# Mutations at the interface of a minibinder and a nuclear transport factor 2 family protein

The binder covered a surface of its target, a nuclear transport factor 2 family protein from Myxococcaceae, made up of an aromatic-rich patch of strand residues, a neighbouring helix and several loops. All structures and outcomes here were computed from a structural model, and are plausible predictions that have not been tested by experiment.

Target sequence: MRDRAALAQLPKAKPEDVKSQDAILKALYDVISGPAGTPRDWQRFRSLFYPGAQLIPLVKPPGATTVGARPITPDDYVTWGQESTATHGFFEKEIARQSHAFGALVQVMSTYEARGTQDGPLIAKGVNSIQLFNDGQRWWVMNIFWIDENTAGLKVPKDLTQK

Starting 84-residue minibinder: MIFDAWLMNAEEAKKYFEEIEKDIEEIVATAVVHGNKKYYVVYVSLKKKDDDMYRRIDLRFEDKEEFEKVKKYAIEKGYIKEKQ

In silico complex, binder last:
Amino acid sequence: MRDRAALAQLPKAKPEDVKSQDAILKALYDVISGPAGTPRDWQRFRSLFYPGAQLIPLVKPPGATTVGARPITPDDYVTWGQESTATHGFFEKEIARQSHAFGALVQVMSTYEARGTQDGPLIAKGVNSIQLFNDGQRWWVMNIFWIDENTAGLKVPKDLTQK
Amino acid sequence: MIFDAWLMNAEEAKKYFEEIEKDIEEIVATAVVHGNKKYYVVYVSLKKKDDDMYRRIDLRFEDKEEFEKVKKYAIEKGYIKEKQ
């Protein structure tokens, strides 16, 4: 009952975006990417996430010496994204993926690169730890937990950069 | 994913600038309008280092007065160049 009401309030997903693990991950990277000033399809973005989904960057707050976690919602990300991409380009792509599954549960280590322009220098490289599940009807993103190299103080290891 | 936006007050932002001063490449202070709301953001771009990638950090302010204090401080310190 509660899940049905929350699901009814989400934007409807495109079937092509949520038909497979590959499709939903491609849609995720695709929907957030674009040049400065081009509005992203934030309804499409929201449609990928299950109600109660969390986005959790591992970050060092300004002045901190240790890494912390900062759980936010998909709506929080949209608010920031609308603001940030109005003045800055952002292009994120997956360069490597490792997946582990147990039934409907899938955990993905998705290694990413991000740039401000399609051919420009890297602005970030890191790992998105993504939990996906299939509810019998479609694939869903339940959380994205991530860290970049600058925050980690480490390069992404070679075994996470191999396809 | 990137989500490097931090809610700040003026004191926190000034302390941060002092910590990163030699690494500041550019600071842009602006008001951004989304619908009927106005948001106050300071974009901090840090200089590239050898193996480091270009980094940008967004400082957000709920209070316009705190934002203006930070903008004024950044101009006074030369992090933001204003036309005379």
């Amino acid at each position: 009952m509660r899940d049905r009401a929350a699901l009814a309030q989400l934007p409807k997903a495109k079937p092509e975006d949520v038909k497979s693990q590959d499709a939903i991950l491609k849609a995720l990277y695709d929907v957030i990417s674009g040049p400065a000033g081009t509005p992203r399809d934030w309804q499409r973005f929201r449609s990928l996430f299950y109600p109660g989904a969390q986005l959790i960057p591992l970050v060092k707050p300004p002045g901190a010496t240790t890494v912390g976690a900062r759980p936010i919602t998909p709506d929080d990300y949209v608010t920031w994204g609308q603001e940030s991409t109005a003045t800055h380009g952002f292009f994120e792509k997956e360069i490597a993926r490792q997946s582990h599954a147990f039934g409907a549960l899938v955990q993905v280590m998705s290694t990413y690169e991000a740039r401000g322009t399609q051919d420009g220098p890297l602005i970030a490289k890191g790992v998105n730890s993504i939990q996906l599940f299939n509810d019998g009807q479609r694939w869903w993103v339940m959380n994205i937990f991530w860290i970049d190299e600058n925050t980690a103080g480490l390069k992404v290891p070679k075994d996470l950069t191999q396809k | 994913m990137i989500f490097d936006a931090w809610l700040m007050n003026a004191e926190e932002a000034k302390k941060y600038f002092e910590e990163i001063e030699k690494d500041i490449e550019e600071i842009v202070a602006t008001a951004v309008v989304h619908g009927n709301k106005k948001y106050y953001v300071v974009y901090v771009s840090l200089k590239k280092k050898d193996d480091d990638m270009y980094r940008r950090i967004d400082l957000r302010f709920e209070d316009k007065e705190e934002f203006e204090k930070v903008k004024k401080y950044a101009i006074e310190k030369g992090y933001i160049k204003e036309k005379q």

The binder's N-terminal M1, I2 and F3 lay among target Y77, W80 and W146, while its sheet faced the target helix around E83. Each variant was made from the template, the best design so far, and compared with it.

## 1. D52→F + D58→N

D52→F + D58→N left predicted binding essentially unchanged and was not kept. Binder D52, in a loop, had made no consistent contact, while D58 on strand 4 had hydrogen-bonded to target W80. The variant could not be placed reliably, so whether asparagine preserved that bond was unknown.

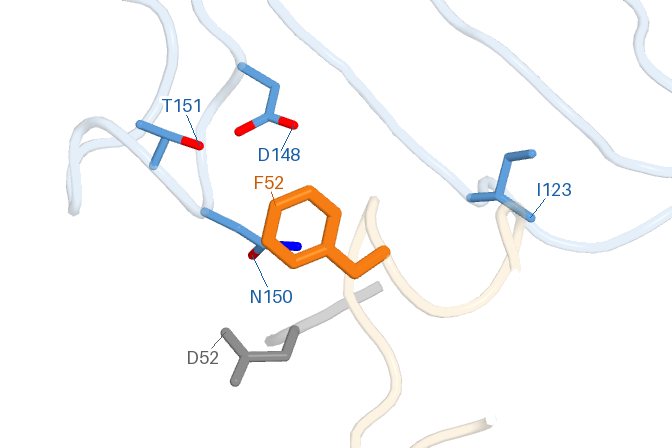
D52→F laid onto the template's pose near target I123, D148 and N150, with the old side chain gray, the new one orange and target residues blue. The close-ups each come from a single predicted structure, whose polar contacts are dashed; some don't hold up in repeat predictions, and the text doesn't count them.

## 2. W6→F

With W6→F, the design ranked about the same, and the template stayed. On binder strand 1, tryptophan had rested against target V59, P61, P62 and R70. Phenylalanine kept all but R70, suggesting that a smaller ring sufficed for this nonpolar loop. Elsewhere, target E83 gained a hydrogen bond from binder Y43 but lost its salt bridge with binder R60.

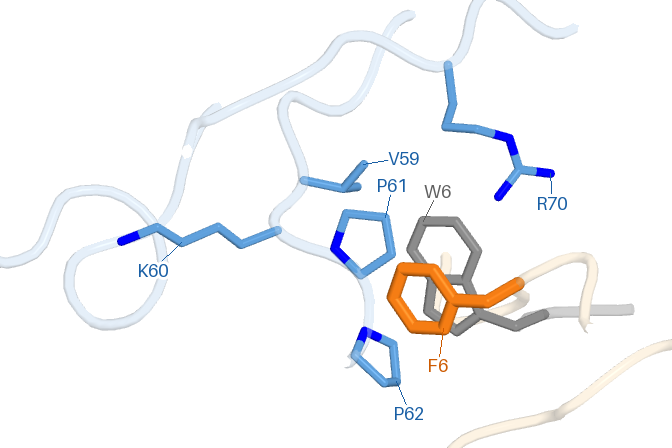
W6→F beside target V59, P61, P62 and R70.

## 3. M8→F + R56→K

M8→F + R56→K reduced predicted binding. Binder loop residue M8 had touched target P62, and R56 on strand 4 had hydrogen-bonded to target S84 and H88. Lysine offers fewer hydrogen-bonding options than arginine, but with two mutations and no dependable pose, the cause remained open.

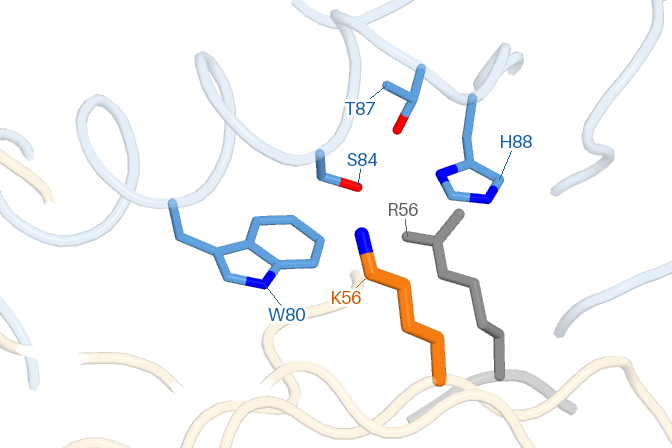
R56→K with target W80, S84, T87 and H88.

## 4. G35→D

The G35→D variant ranked better and became the template. Neither residue at this binder loop position made steady contact with the target. Elsewhere, binder Y54 exchanged its contact with target I123 for one with P121 and formed a backbone-to-backbone hydrogen bond with target L122, while binder R56 lost its bond to target S84. The benefit was presumably indirect, perhaps from restricting a flexible loop.

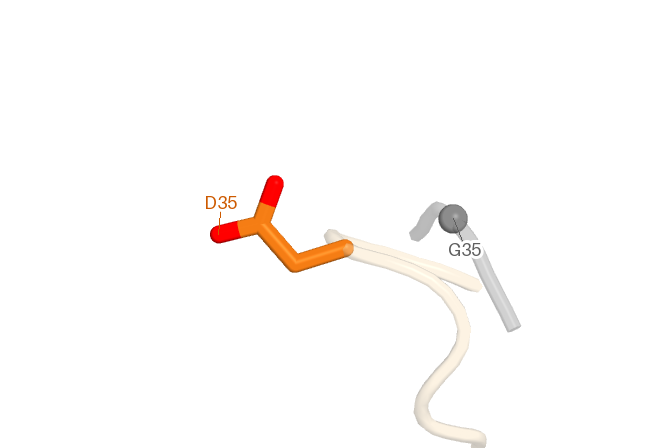
G35→D with the old binder laid onto the new pose and no target residue near enough to draw.

## 5. F3→V + D4→N

Predicted binding was about the same after F3→V + D4→N, which was not retained. In the binder's N-terminal loop, valine lost phenylalanine's contact with target R70 but still reached I72, Y77, W80 and W146, apparently preserving enough hydrophobic packing. Binder position 4 had no lasting contact as either aspartate or asparagine.

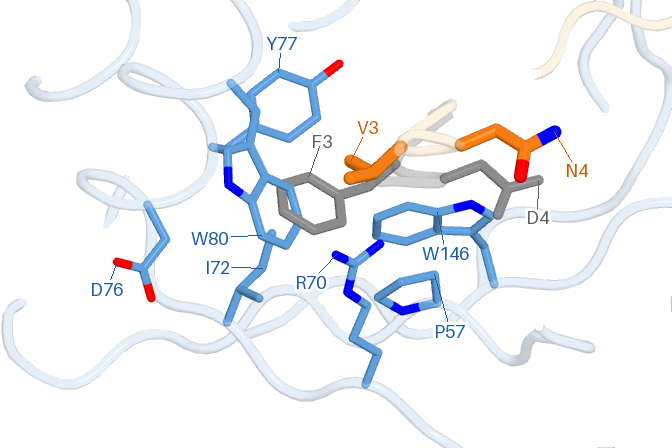
F3→V + D4→N among target R70, I72, Y77, W80 and W146.

## 6. M1→F + Y16→D

M1→F + Y16→D ranked worse. Binder M1 had nestled against target Y77, I144 and W146, its backbone hydrogen-bonded to E92, Y112, N128 and W146. Y16, on binder helix 1, had touched target P62. A rigid ring may have fitted the methionine site poorly, or aspartate may have sacrificed the proline contact, but the pose was too uncertain to tell.

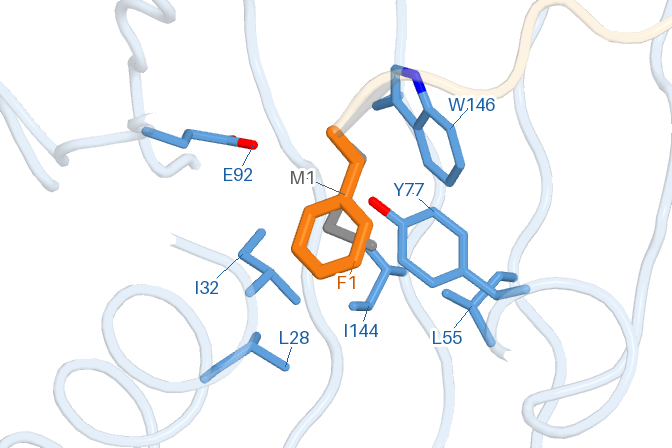
M1→F with target Y77, E92, I144 and W146.

## 7. M1→N + R60→K

The pair M1→N + R60→K ranked roughly level with the template and was set aside. Binder N1 lost target I144 and the backbone bond to N128, but stayed against Y77 and W146 and added a hydrogen bond to Y77. On binder strand 4, K60 only grazed target E83, where arginine had formed a salt bridge. New hydrogen bonds, including one from binder Y39 to E83, may have offset these losses.

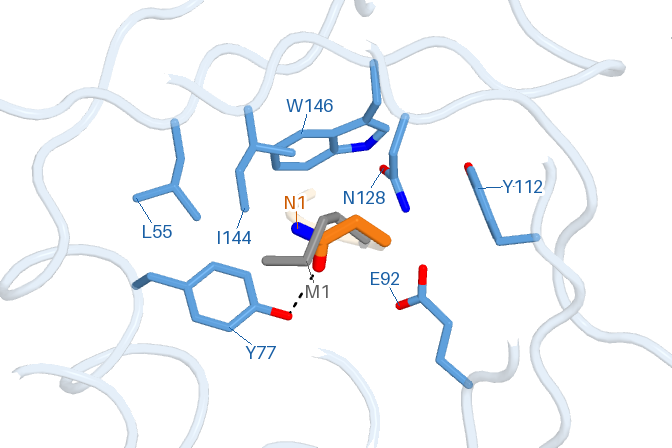
M1→N surrounded by target Y77, E92, Y112, N128 and W146.

## 8. M8→R + Y54→R

Predicted binding was greatly reduced by M8→R + Y54→R. These binder loop residues had lain against target prolines, M8 on P62 and Y54 on P121, and the Y54 backbone had bonded to target L122. Charged arginine probably suited such nonpolar rings less well, although no reliable pose emerged and neither mutation was isolated.

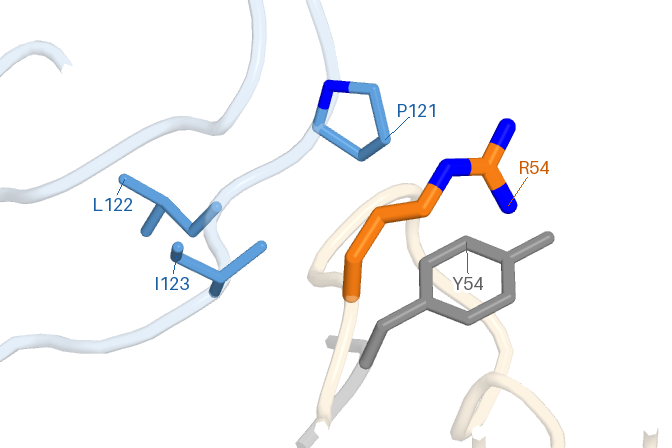
Y54→R laid onto the template's pose beside target P121, L122 and I123.

## 9. Y39→R + D58→E

Y39→R + D58→E greatly improved predicted binding, and both mutations were carried forward. On binder strand 3, tyrosine had only brushed target E83, whereas arginine formed a salt bridge with it. Binder E58, one methylene longer than aspartate, kept the hydrogen bond to target W80, packed against that residue and also bonded to S84. Either mutation or both could have contributed by engaging the target helix more fully.

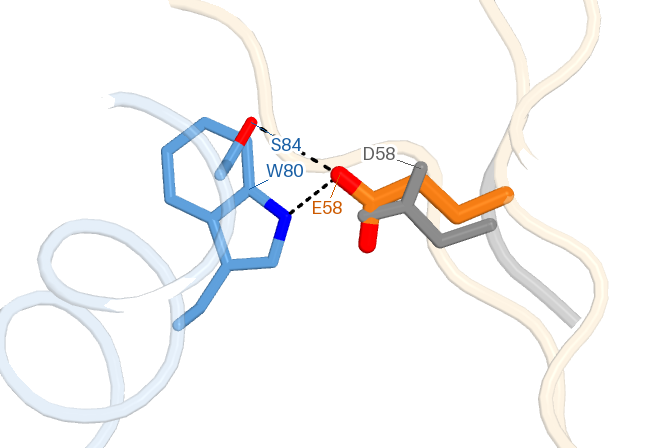
D58→E with target W80 and S84.

## 10. M1→Y + A5→E

The M1→Y + A5→E variant ranked far worse. Binder M1 had occupied the site by target Y77 and W146, and A5 on strand 1 had hydrogen-bonded through its backbone to target R70. Both replacements added bulk and glutamate added charge, but without a trustworthy pose the contacts could not explain the result.

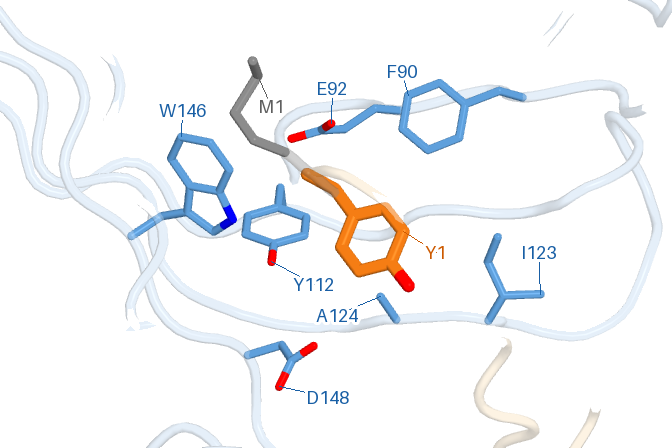
M1→Y with target F90, E92, Y112 and W146.

## 11. W6→F + E58→L

W6→F + E58→L ranked far better and became the template. Binder F6 held target P61 and P62 while releasing V59 and R70. Binder L58 gave up hydrogen bonds to target W80 and S84 for packing against E83 and S84, and W80 gained contacts with binder I2 and D4, the latter a hydrogen bond. Because W6→F alone had been neutral, leucine's nonpolar fit was the likelier cause, though that earlier comparison used a different template.

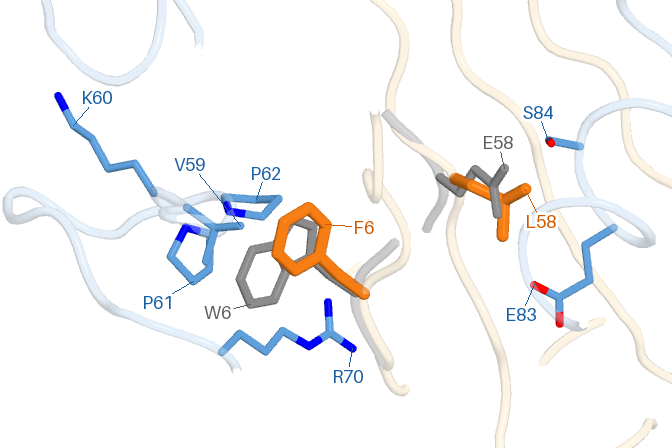
W6→F + E58→L with target P61, P62, E83 and S84.

## 12. F3→D + T30→R

F3→D + T30→R sharply reduced predicted binding. Binder F3 had contacted target P57, R70, I72, Y77, W80 and W146; aspartate lost this packing and sat near the similarly charged target D148. On binder strand 2, arginine lost threonine's contact with target T87. Binder M1 also shed backbone hydrogen bonds, suggesting a disturbed N-terminal anchor, although the two mutations could not be separated.

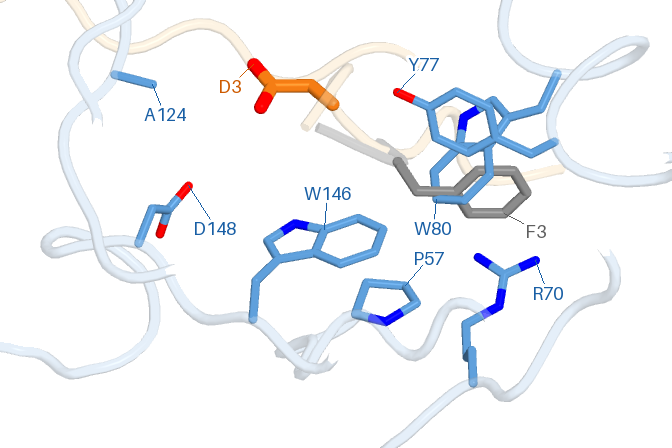
F3→D among target P57, Y77, W80, W146 and D148.

## 13. M1→V + A5→D

With M1→V + A5→D, the design ranked far worse. Valine preserved methionine's contacts at the binder's N terminus. Binder D5 kept the backbone bond to target R70 but now met W80 and approached the acidic E83. Binder D4 also lost its bond to target W80 and lay near D148. Charge repulsion and crowding around position 5 therefore seemed the likelier explanation.

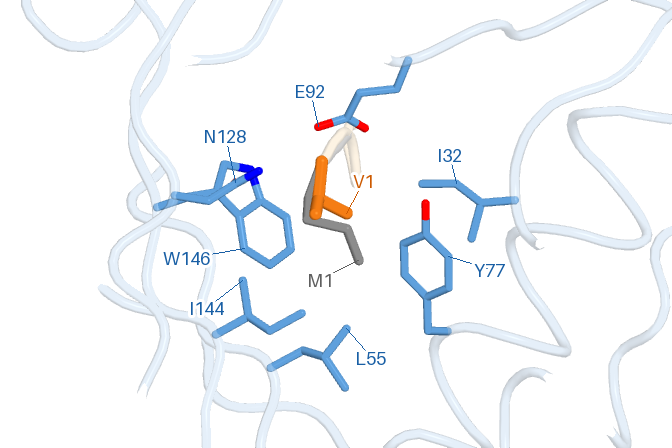
M1→V with target Y77, E92, N128, I144 and W146.

## 14. M53→L

The single mutation M53→L reduced predicted binding. In this binder loop, methionine had spanned target L122, I123 and A124, whereas leucine missed I123. Both are hydrophobic, so the longer, unbranched chain probably followed the target loop more closely.

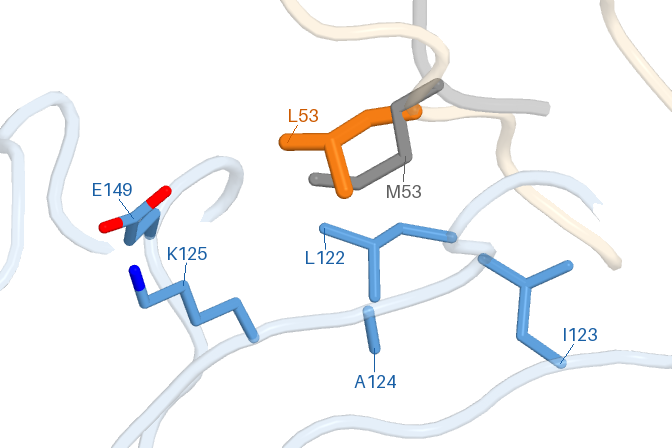
M53→L alongside target L122, I123 and A124.

## 15. R56→H

R56→H ranked far worse. Binder R56 had lain against target H88 and I123 and hydrogen-bonded to the G89 backbone; histidine retained only I123. Binder E26 and V28 also lost their contacts around target T87 and H88. Arginine's reach and hydrogen-bond donors appeared to help hold the sheet at this end of the target helix.

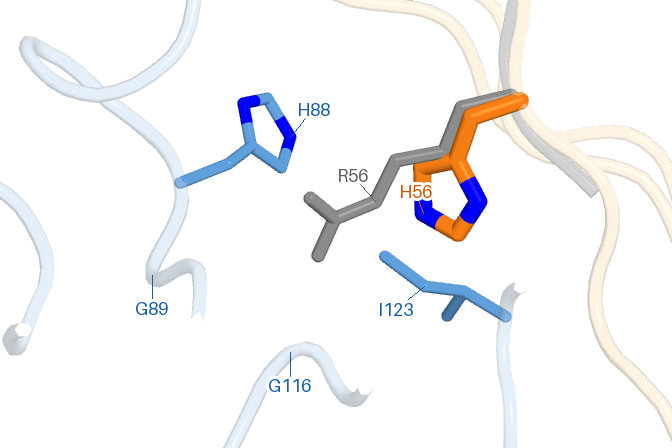
R56→H with target H88, G89, G116 and I123.

## 16. V28→L + V41→R

Predicted binding fell steeply with V28→L + V41→R. On binder strand 2, leucine lost valine's packing against target T87 and H88, and neighbouring binder E26 and T30 lost contacts there too. On strand 3, binder R41 replaced packing against target E83 with a salt bridge. That charge pair apparently did not compensate, and either larger side chain may have displaced the sheet.

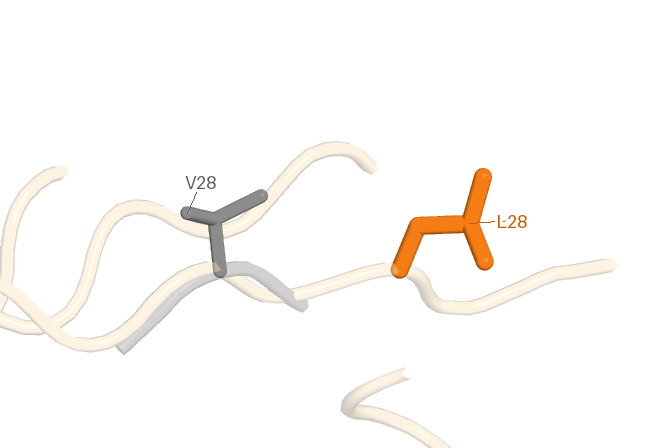
V28→L with the old binder laid onto the new pose and no target residue within drawing range.

## 17. F3→L + V32→I

The F3→L + V32→I variant ranked worse. Of phenylalanine's target partners, binder L3 kept only P57 and W146, while binder M1 lost backbone bonds to target Y112 and N128. Binder residue 32, on strand 2, switched from target E83 to T87. Thinner N-terminal packing was a plausible cause, since the tolerated valine of variant 5 had kept more, but neither mutation was tested alone.

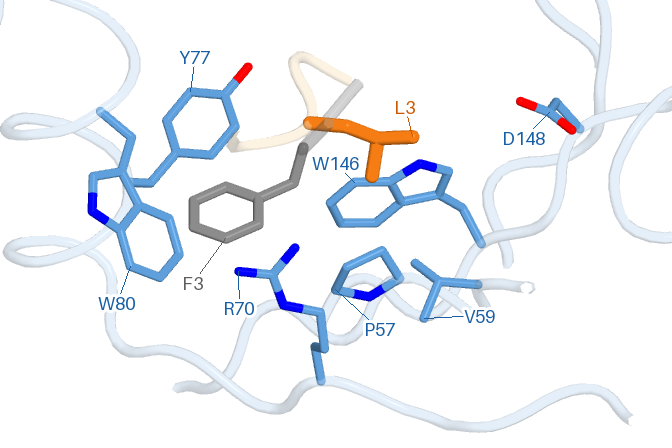
F3→L with target P57, R70, Y77, W80 and W146.

## 18. A5→Q

A5→Q greatly reduced predicted binding. Binder Q5 retained the backbone bond to target R70 and pressed against W80. Binder D4 lost its hydrogen bond to W80 and approached the acidic target D148, while binder V28 and T30 left target T87. As glutamine is uncharged, bulk seemed sufficient to cause harm here, consistent with the variants carrying glutamate or aspartate.

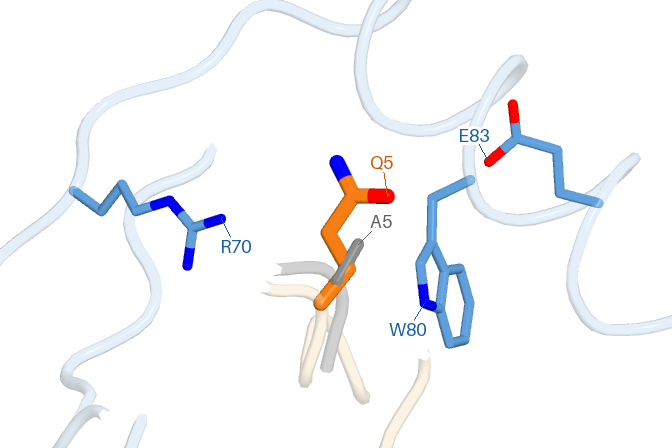
A5→Q beside target R70, W80 and E83.

## The final design

Variant 11 was the best overall. It carried W6→F + G35→D + Y39→R + D58→L, ranked far better than the starting design and had a confidently predicted interface.

Final sequence: MIFDAFLMNAEEAKKYFEEIEKDIEEIVATAVVHDNKKRYVVYVSLKKKDDDMYRRILLRFEDKEEFEKVKKYAIEKGYIKEKQ

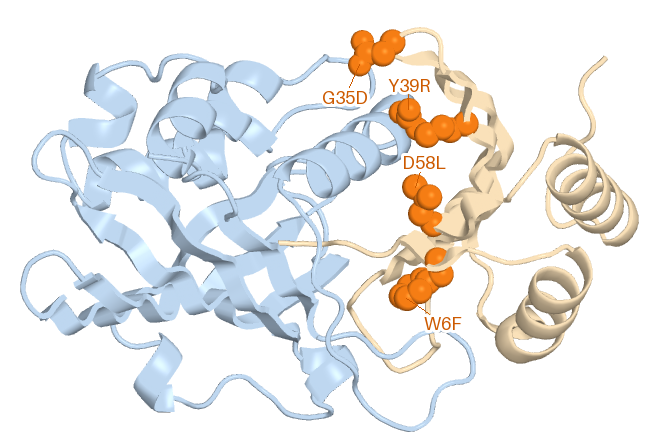
The whole final complex, with the target pale blue, the binder pale orange and side chains that differ from the start as orange spheres.

## What the predictions favoured

The predictions favoured an N-terminal anchor among the target's aromatic residues. Binder M1 supplied packing and backbone hydrogen bonds, supported by hydrophobic I2 and F3, although paired variants tolerated asparagine at position 1 and valine at position 3. Position 5 did best as a small alanine, and either aromatic ring tried at position 6 served against target P61 and P62.

Along the target helix, the preferred binder combined R39 opposite target E83, nonpolar L58 against E83 and S84, compact valines at positions 28 and 41, and R56 reaching target H88 and G89. Flexible M53 and aromatic Y54 covered the target's P121–A124 loop, and D35 helped without steady contact.

The predictions argued most directly against enlarging binder A5, shortening R56 or branching M53. Paired mutations also cautioned against aromatic rings at position 1, added acids near target E83 or D148, and charged residues facing the target's prolines.